Nanobody variants against a Methanothrix PepSY domain-containing protein

Target, the PepSY domain-containing protein: MDAKGAAMAAKKYFQDTKSIIKFIFETISVKRDGDNWEVICLVQDLFEDAGKEFKVIVDSEGAILDVERLSQIPC

Starting nanobody: QVQLVESGGGLVQAGGSLRLSCAASGRTDGILVFGWYRQAPGKQRELVAAIFNSGSTAYGDFVKGRFTISRGNAKNTVYLQMNSLSVEDTAVYYCAAQVRQPAPYKIAGFFYKTYWGQGTQVTVSS

Predicted complex (target, then binder):
Amino acid sequence: MDAKGAAMAAKKYFQDTKSIIKFIFETISVKRDGDNWEVICLVQDLFEDAGKEFKVIVDSEGAILDVERLSQIPC
Amino acid sequence: QVQLVESGGGLVQAGGSLRLSCAASGRTDGILVFGWYRQAPGKQRELVAAIFNSGSTAYGDFVKGRFTISRGNAKNTVYLQMNSLSVEDTAVYYCAAQVRQPAPYKIAGFFYKTYWGQGTQVTVSS
């Protein structure tokens, strides 16, 4: 699995788990995390201004091991 | 800022067709997705159609192949072709665009801000 594959796995997770599948998905970073991949992403419903940021851990097989909603950076 | 102006609404008999237009002006270079929402009195807004810069489209479930969203390249214009209209399609139709905006307080450094048009009335008579 490469970085692009890990980002696509994270996107698919949100497609499969949201009751409304119409959203913007943006990959912020993808890093190796031992044998896994750490995907940082922005998920924002279409025509909503409130976006959410997540850390998704993807294994070498493309399975989702963890999903954590991230806090905004303090000003 | 992005300004959106809808046109093409009006009165049409059931079974008829209308074509809505939406023209974007201002800082249009960051628009990721255009779309149409509608709202009938006493109901919540619902997605009608969206089109991404990639050309990918999404439609509300009620559309059932009757409506088609498309984008004009040269004018920052989006169209909604509505066919086989019924009285249930009566609503105010709003054009929308989501535009990338800087947001240093977010981990991403940006988000997508939504701009709305004023709406255009579509009325379908039996």
């Amino acid at each position: 699995m490469d970085a692009k594959g890990a980002a696509m796995a994270a996107k698919k997770y949100f497609q499969d788990t949201k009751s409304i599948i119409k959203f913007i998905f943006e990959t912020i970073s993808v890093k190796r995390d031992g044998d896994n991949w750490e995907v940082i992403c922005l998920v924002q419903d279409l025509f909503e201004d409130a976006g959410k940021e997540f850390k998704v851990i993807v294994d070498s097989e493309g399975a989702i091991l963890d999903v954590e909603r991230l806090s905004q950076i303090p000003c | 800022q992005v300004q959106l102006v809808e046109s093409g609404g009006g009165l049409v008999q059931a079974g008829g067709s209308l074509r809505l237009s939406c023209a974007a002006s201002g800082r249009t270079d960051g628009i990721l997705v255009f779309g149409w929402y509608r709202q009938a009195p006493g109901k919540q807004r619902e997605l009608v159609a969206a089109i991404f810069n990639s050309g990918s489209t999404a439609y509300g479930d009620f559309v059932k192949g009757r409506f088609t969203i498309s984008r004009g390249n040269a004018k920052n214009t989006v169209y909604l072709q509505m066919n086989s209209l019924s009285v249930e399609d009566t609503a105010v139709y709003y054009c929308a665009a989501q535009v990338r905006q800087p947001a240093p307080y977010k981990i991403a450094g940006f988000f997508y801000k939504t701009y709305w048009g004023q709406g255009t009335q579509v009325t379908v008579s039996s």

The site spanned the target's strands, including I24, E26, I28, L42, E53 and I73, and a loop running from L46 to D49. The nanobody laid CDR3 across the strands, while framework and CDR residues surrounded target F47.

All structures and outcomes here were predicted by a model, not measured. Numbering is sequential along each chain rather than by an antibody scheme. Each candidate carried one nanobody mutation and was compared with the parent sequence, the best design up to that point.

1. I107->P replaced a CDR3 isoleucine that touched target E53, L70 and I73 and hydrogen-bonded to E53 through its backbone. The variant showed essentially unchanged predicted binding and was not kept. Proline made no lasting contact, and neighbouring A108 lost its own. New contacts from binder F111 to target I73 and P74 may have compensated.

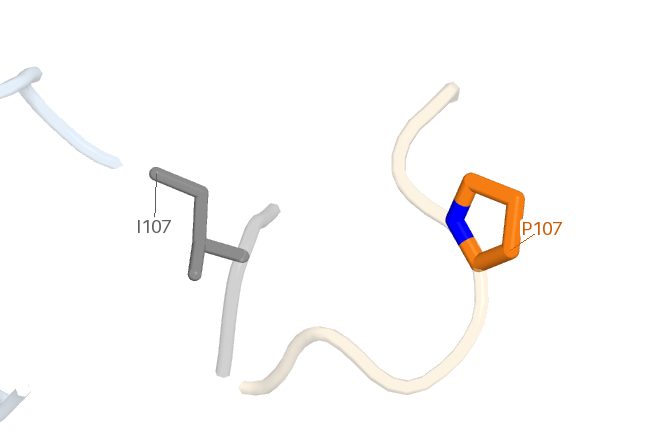
I107->P with the old binder overlaid on the new pose, old side chain gray and new orange; target residues, blue elsewhere, are too distant to appear. In every panel, a dashed line is a polar contact in that particular model; some don't hold up in repeat predictions, and the text doesn't count them.

2. T114->K changed a CDR3 threonine that rested on target F47 and hydrogen-bonded to D49 through both backbone and side chain. The modelled association was far weaker than in the parent sequence. No reliable pose emerged, but lysine was probably too long to reproduce threonine's hydrogen bond, despite the complementary charge.

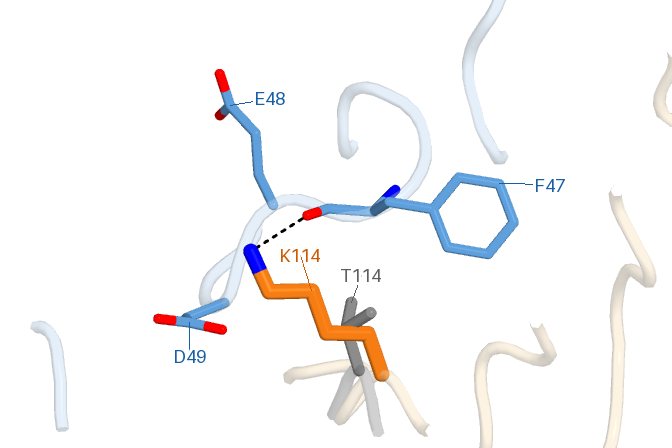
T114->K beside target F47, E48 and D49.

3. Y112->S removed a CDR3 ring that lay against target I24 and E26; the tyrosine also hydrogen-bonded to E26 and, by its backbone, to Q44. Predicted binding trailed far behind that of the parent sequence. The complex could not be placed with confidence. Serine presumably kept a hydroxyl without the reach or surface to use it.

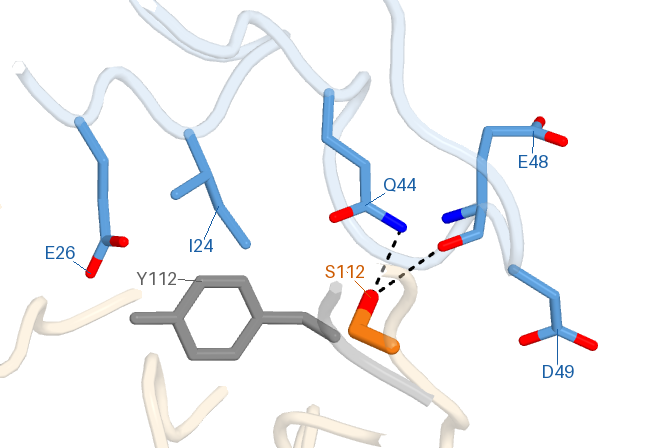
Y112->S with target I24, E26, Q44, E48 and D49.

4. A96->F enlarged a CDR3 alanine touching target F47. The computed result was much weaker binding, with no dependable pose. The added ring likely crowded the space occupied by F47.

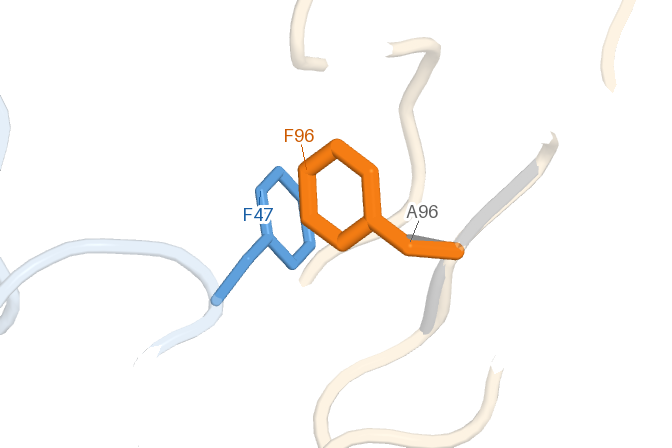
A96->F overlaid on the earlier pose, beside target F47.

5. F110->N replaced a CDR3 ring covering target E26, I28 and L42. Per the model, binding moved downward. The geometry was uncertain, though a small polar amide would plausibly cover this largely nonpolar patch poorly.

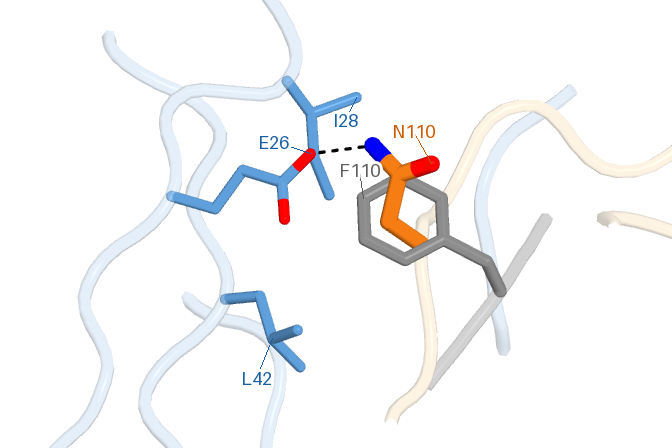
F110->N with target E26, I28 and L42.

6. A58->E altered a CDR2 alanine that had no consistent target contact. The variant showed better predicted binding and became the parent sequence. E58 formed a salt bridge with target K22, which lost its contact with binder L47. Pairing these opposite charges probably supplied the gain.

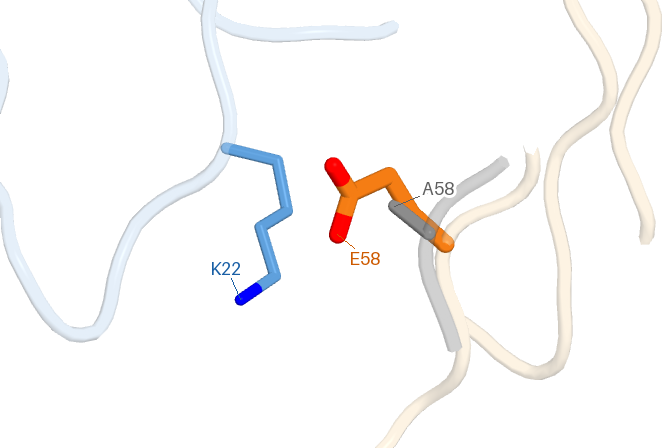
A58->E beside target K22.

7. Q98->K exchanged a CDR3 glutamine that touched target L46 and F47 and hydrogen-bonded to the backbone of F47 and E48. The predicted interaction was far weaker than in the parent sequence, and the pose was unresolved. Lysine likely could not match the amide's fit to the loop, and may have buried a charge.

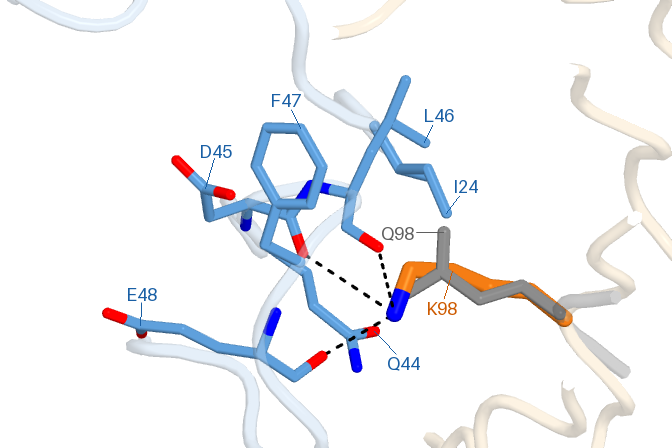
Q98->K with target I24 and Q44 through E48.

8. Y105->N changed a CDR3 tyrosine that touched target Q72 and shared a backbone hydrogen bond with I73. Modelled binding resembled that of the parent sequence, which was retained. Asparagine only grazed Q72, suggesting that the original contacts contributed little.

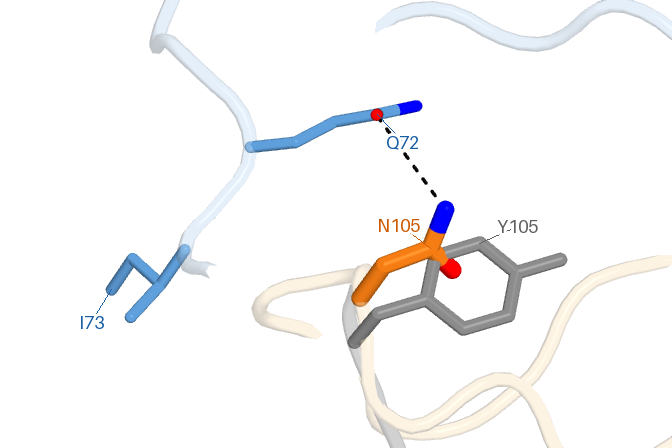
Y105->N near target Q72 and I73.

9. Y112->N replaced the tyrosine engaging target I24, E26 and Q44. Binding was computed to be much weaker, and no trustworthy pose was found. As with serine, a small polar group apparently could not stand in for a ring that both packed and hydrogen-bonded.

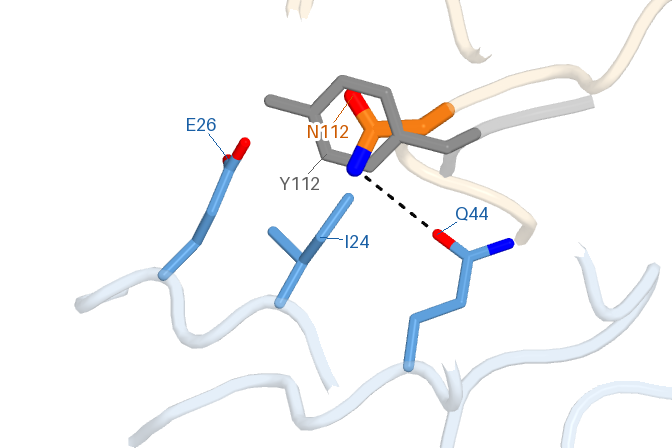
Y112->N with target I24, E26 and Q44.

10. I107->R put a charge where isoleucine met target E53, L70 and I73. Per the model, binding moved neither up nor down appreciably, and the mutation was dropped. Arginine kept those contacts, adding a salt bridge to E53 and a hydrogen bond to the target's S71 backbone. The cost of desolvating and ordering it may have cancelled the benefit.

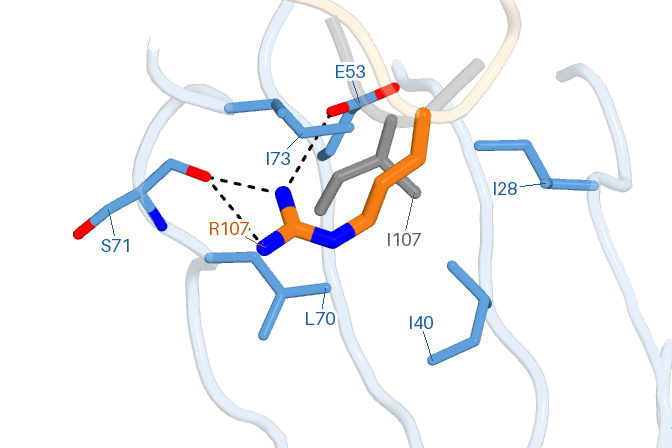
I107->R among target residues including E53, L70, S71 and I73.

11. F52->Y added a hydroxyl to the CDR2 ring resting on target L46. The variant showed about the same predicted binding and was not adopted. The ring still met L46, which probably mattered most, although binder A50 lost target F47 and binder E58 lost its salt bridge.

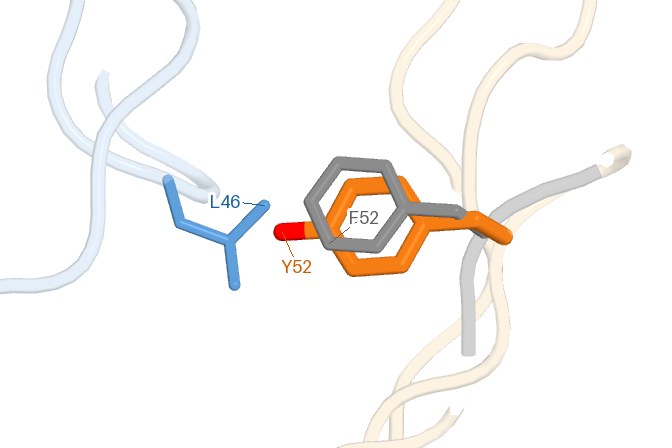
F52->Y beside target L46.

12. K106->S shortened a CDR3 lysine that touched target E53 and hydrogen-bonded to the backbone of G51. The modelled association was far stronger than in the parent sequence, and the mutation was carried forward. S106 lay against target I73, binder F111 reached target I73 and P74, and binder Q98 reached target I24. Binder Y105 lost its backbone bond to I73, and I107 its contact there. The smaller residue may have let CDR3 settle more favorably.

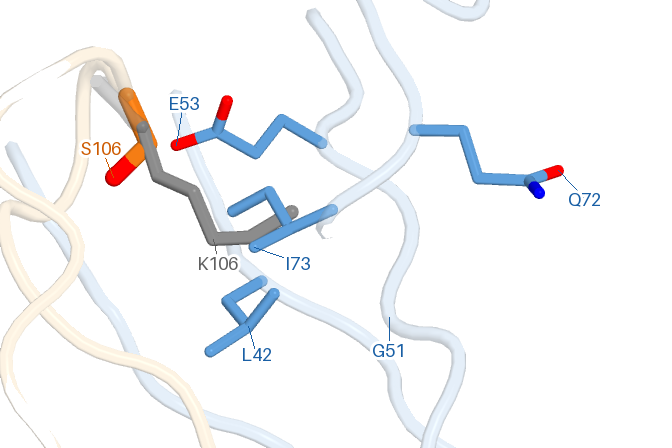
K106->S with target L42, G51, E53, Q72 and I73.

13. A50->L enlarged a CDR2 alanine next to target F47. Predicted binding resembled that of the parent sequence, so alanine stayed. Leucine reached target K22, L46 and F47, but binder L47 and W116 lost F47, and V33 gave way to Q98 in contacting target L46. The gains and losses seemingly balanced.

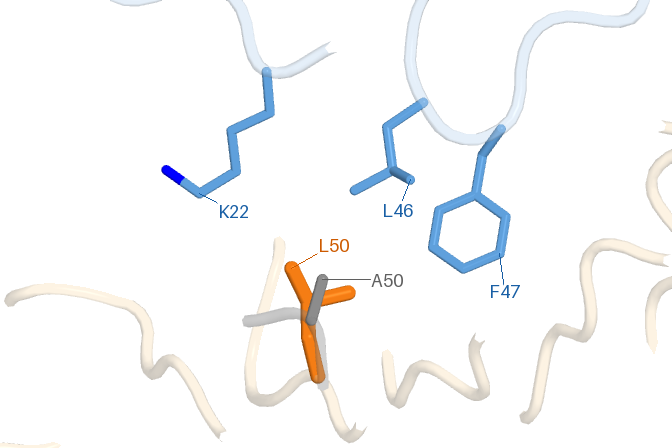
A50->L with target K22, L46 and F47.

14. F110->Y added a hydroxyl to the ring then touching target E26 and L42. Computed binding was essentially unaltered, and phenylalanine was retained. Tyrosine preserved both contacts and hydrogen-bonded to E26, perhaps merely replacing a bond to water.

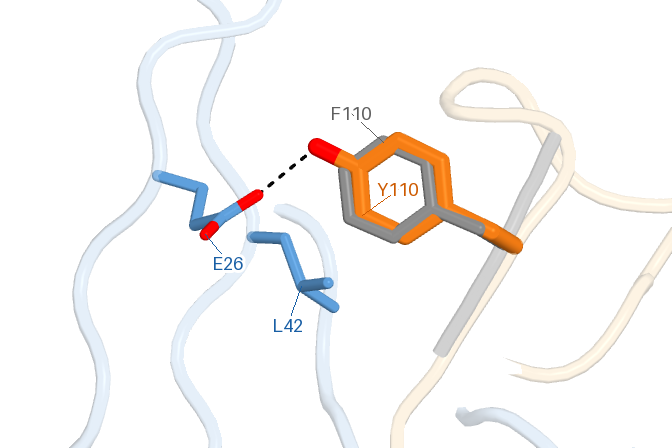
F110->Y beside target E26 and L42.

15. Y105->M replaced a tyrosine that now lay along target I73, P74 and C75. Per the model, binding held about level, and the parent sequence stood. Methionine found no stable contact, again suggesting that this side chain was dispensable.

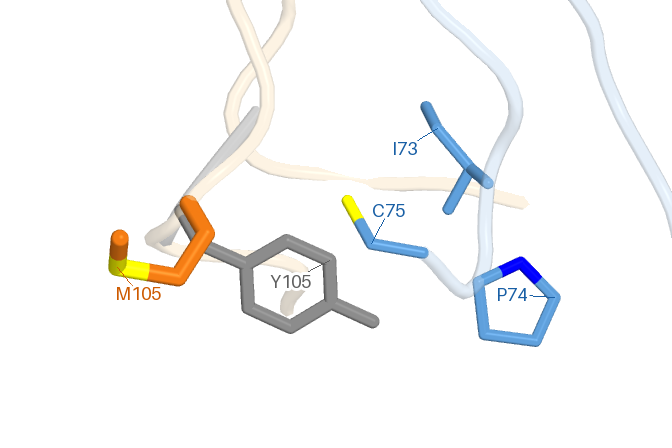
Y105->M near target I73, P74 and C75.

16. F110->S removed the ring over target E26 and L42. The variant showed far poorer predicted binding. Serine only brushed target I73. Binder R100 formed a salt bridge with E26, and binder Y112 shifted its packing from E26 to L42, apparently without making up for the missing ring.

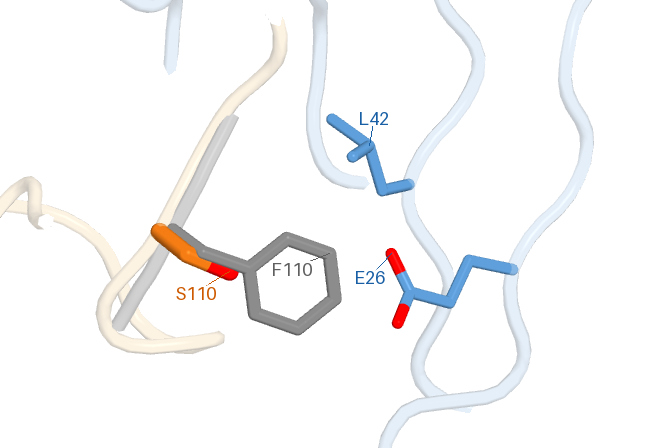
F110->S beside target E26 and L42.

17. F111->W enlarged a CDR3 ring touching target I73 and P74. The predicted interaction was stronger than in the parent sequence, and the mutation was kept. Tryptophan held both contacts and also reached target D49. Its broader surface likely outweighed the loss of a salt bridge between binder K113 and D49.

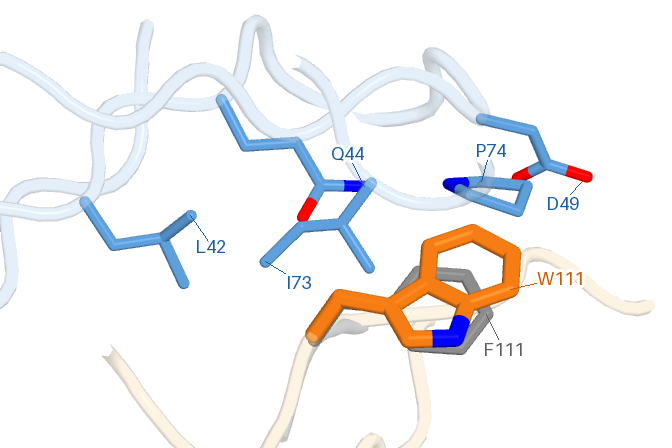
F111->W with target L42, Q44, D49, I73 and P74.

18. F52->L exchanged the ring on target L46 for a branched side chain. Modelled binding trailed that of the parent sequence. Leucine made no steady contact, probably for lack of reach. Binder Q98 picked up L46 and moved a hydrogen bond from the backbone of target E48 to that of D45.

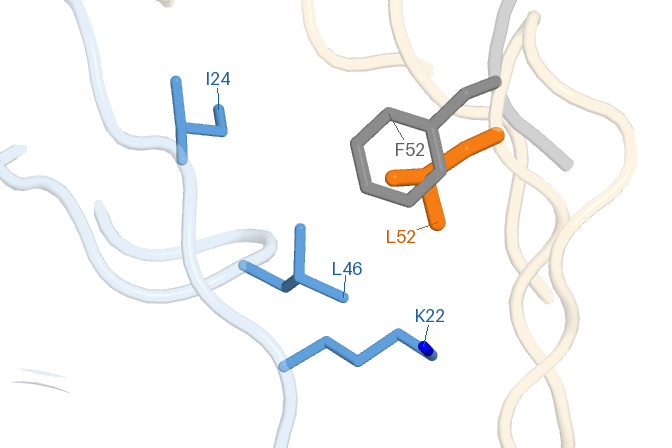
F52->L with target K22, I24 and L46.

19. F110->A cut the side chain covering target E26, I28 and L42 to a methyl group. The computed result was far weaker binding. Alanine scarcely reached target L42 and I73, while binder R100 and Y112 rearranged as they had with serine. Since alanine is nonpolar, lost bulk seemed a better explanation than polarity at this position.

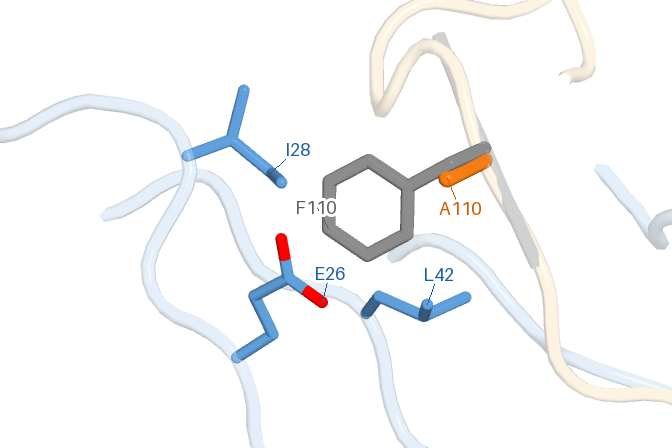
F110->A with target E26, I28 and L42.

The best design combined A58->E, K106->S and F111->W, and was predicted to bind far better than the starting nanobody.

Final sequence: QVQLVESGGGLVQAGGSLRLSCAASGRTDGILVFGWYRQAPGKQRELVAAIFNSGSTEYGDFVKGRFTISRGNAKNTVYLQMNSLSVEDTAVYYCAAQVRQPAPYSIAGFWYKTYWGQGTQVTVSS

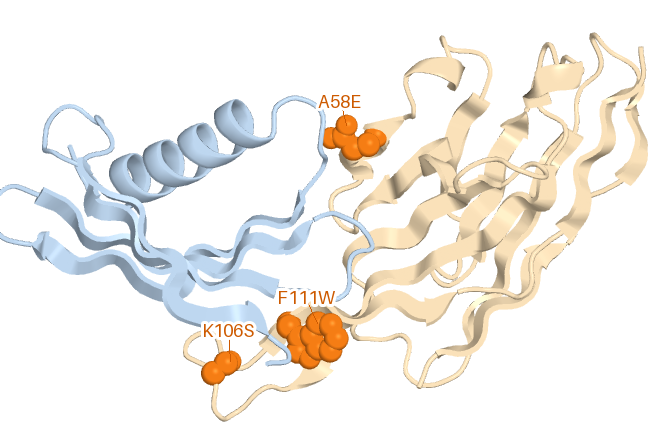
The final complex, with the target pale blue, the binder pale orange and side chains differing from the start as orange spheres.

The predictions favored a binder that enclosed target F47 with V33, Y37, L47, W116 and a small A96, and hydrogen-bonded to the same target loop through neutral Q98 and T114. Target L46 was best served by an aromatic ring at binder position 52. Over the strands, the model favored binder Y112 against target I24 and E26, and phenylalanine or tyrosine at 110 against target E26 and L42.

Around that core, predicted binding benefited from glutamate at 58 facing target K22, serine at 106 beside target I73, and tryptophan at 111 spanning target D49, I73 and P74. Binder positions 50, 105 and 107 tolerated the substitutions tried, and extra polar contacts did not always help. The predictions argued against small side chains at 110 or 112, leucine at 52, a bulky ring at 96, and lysine at 98 or 114, even beside the target's acidic loop.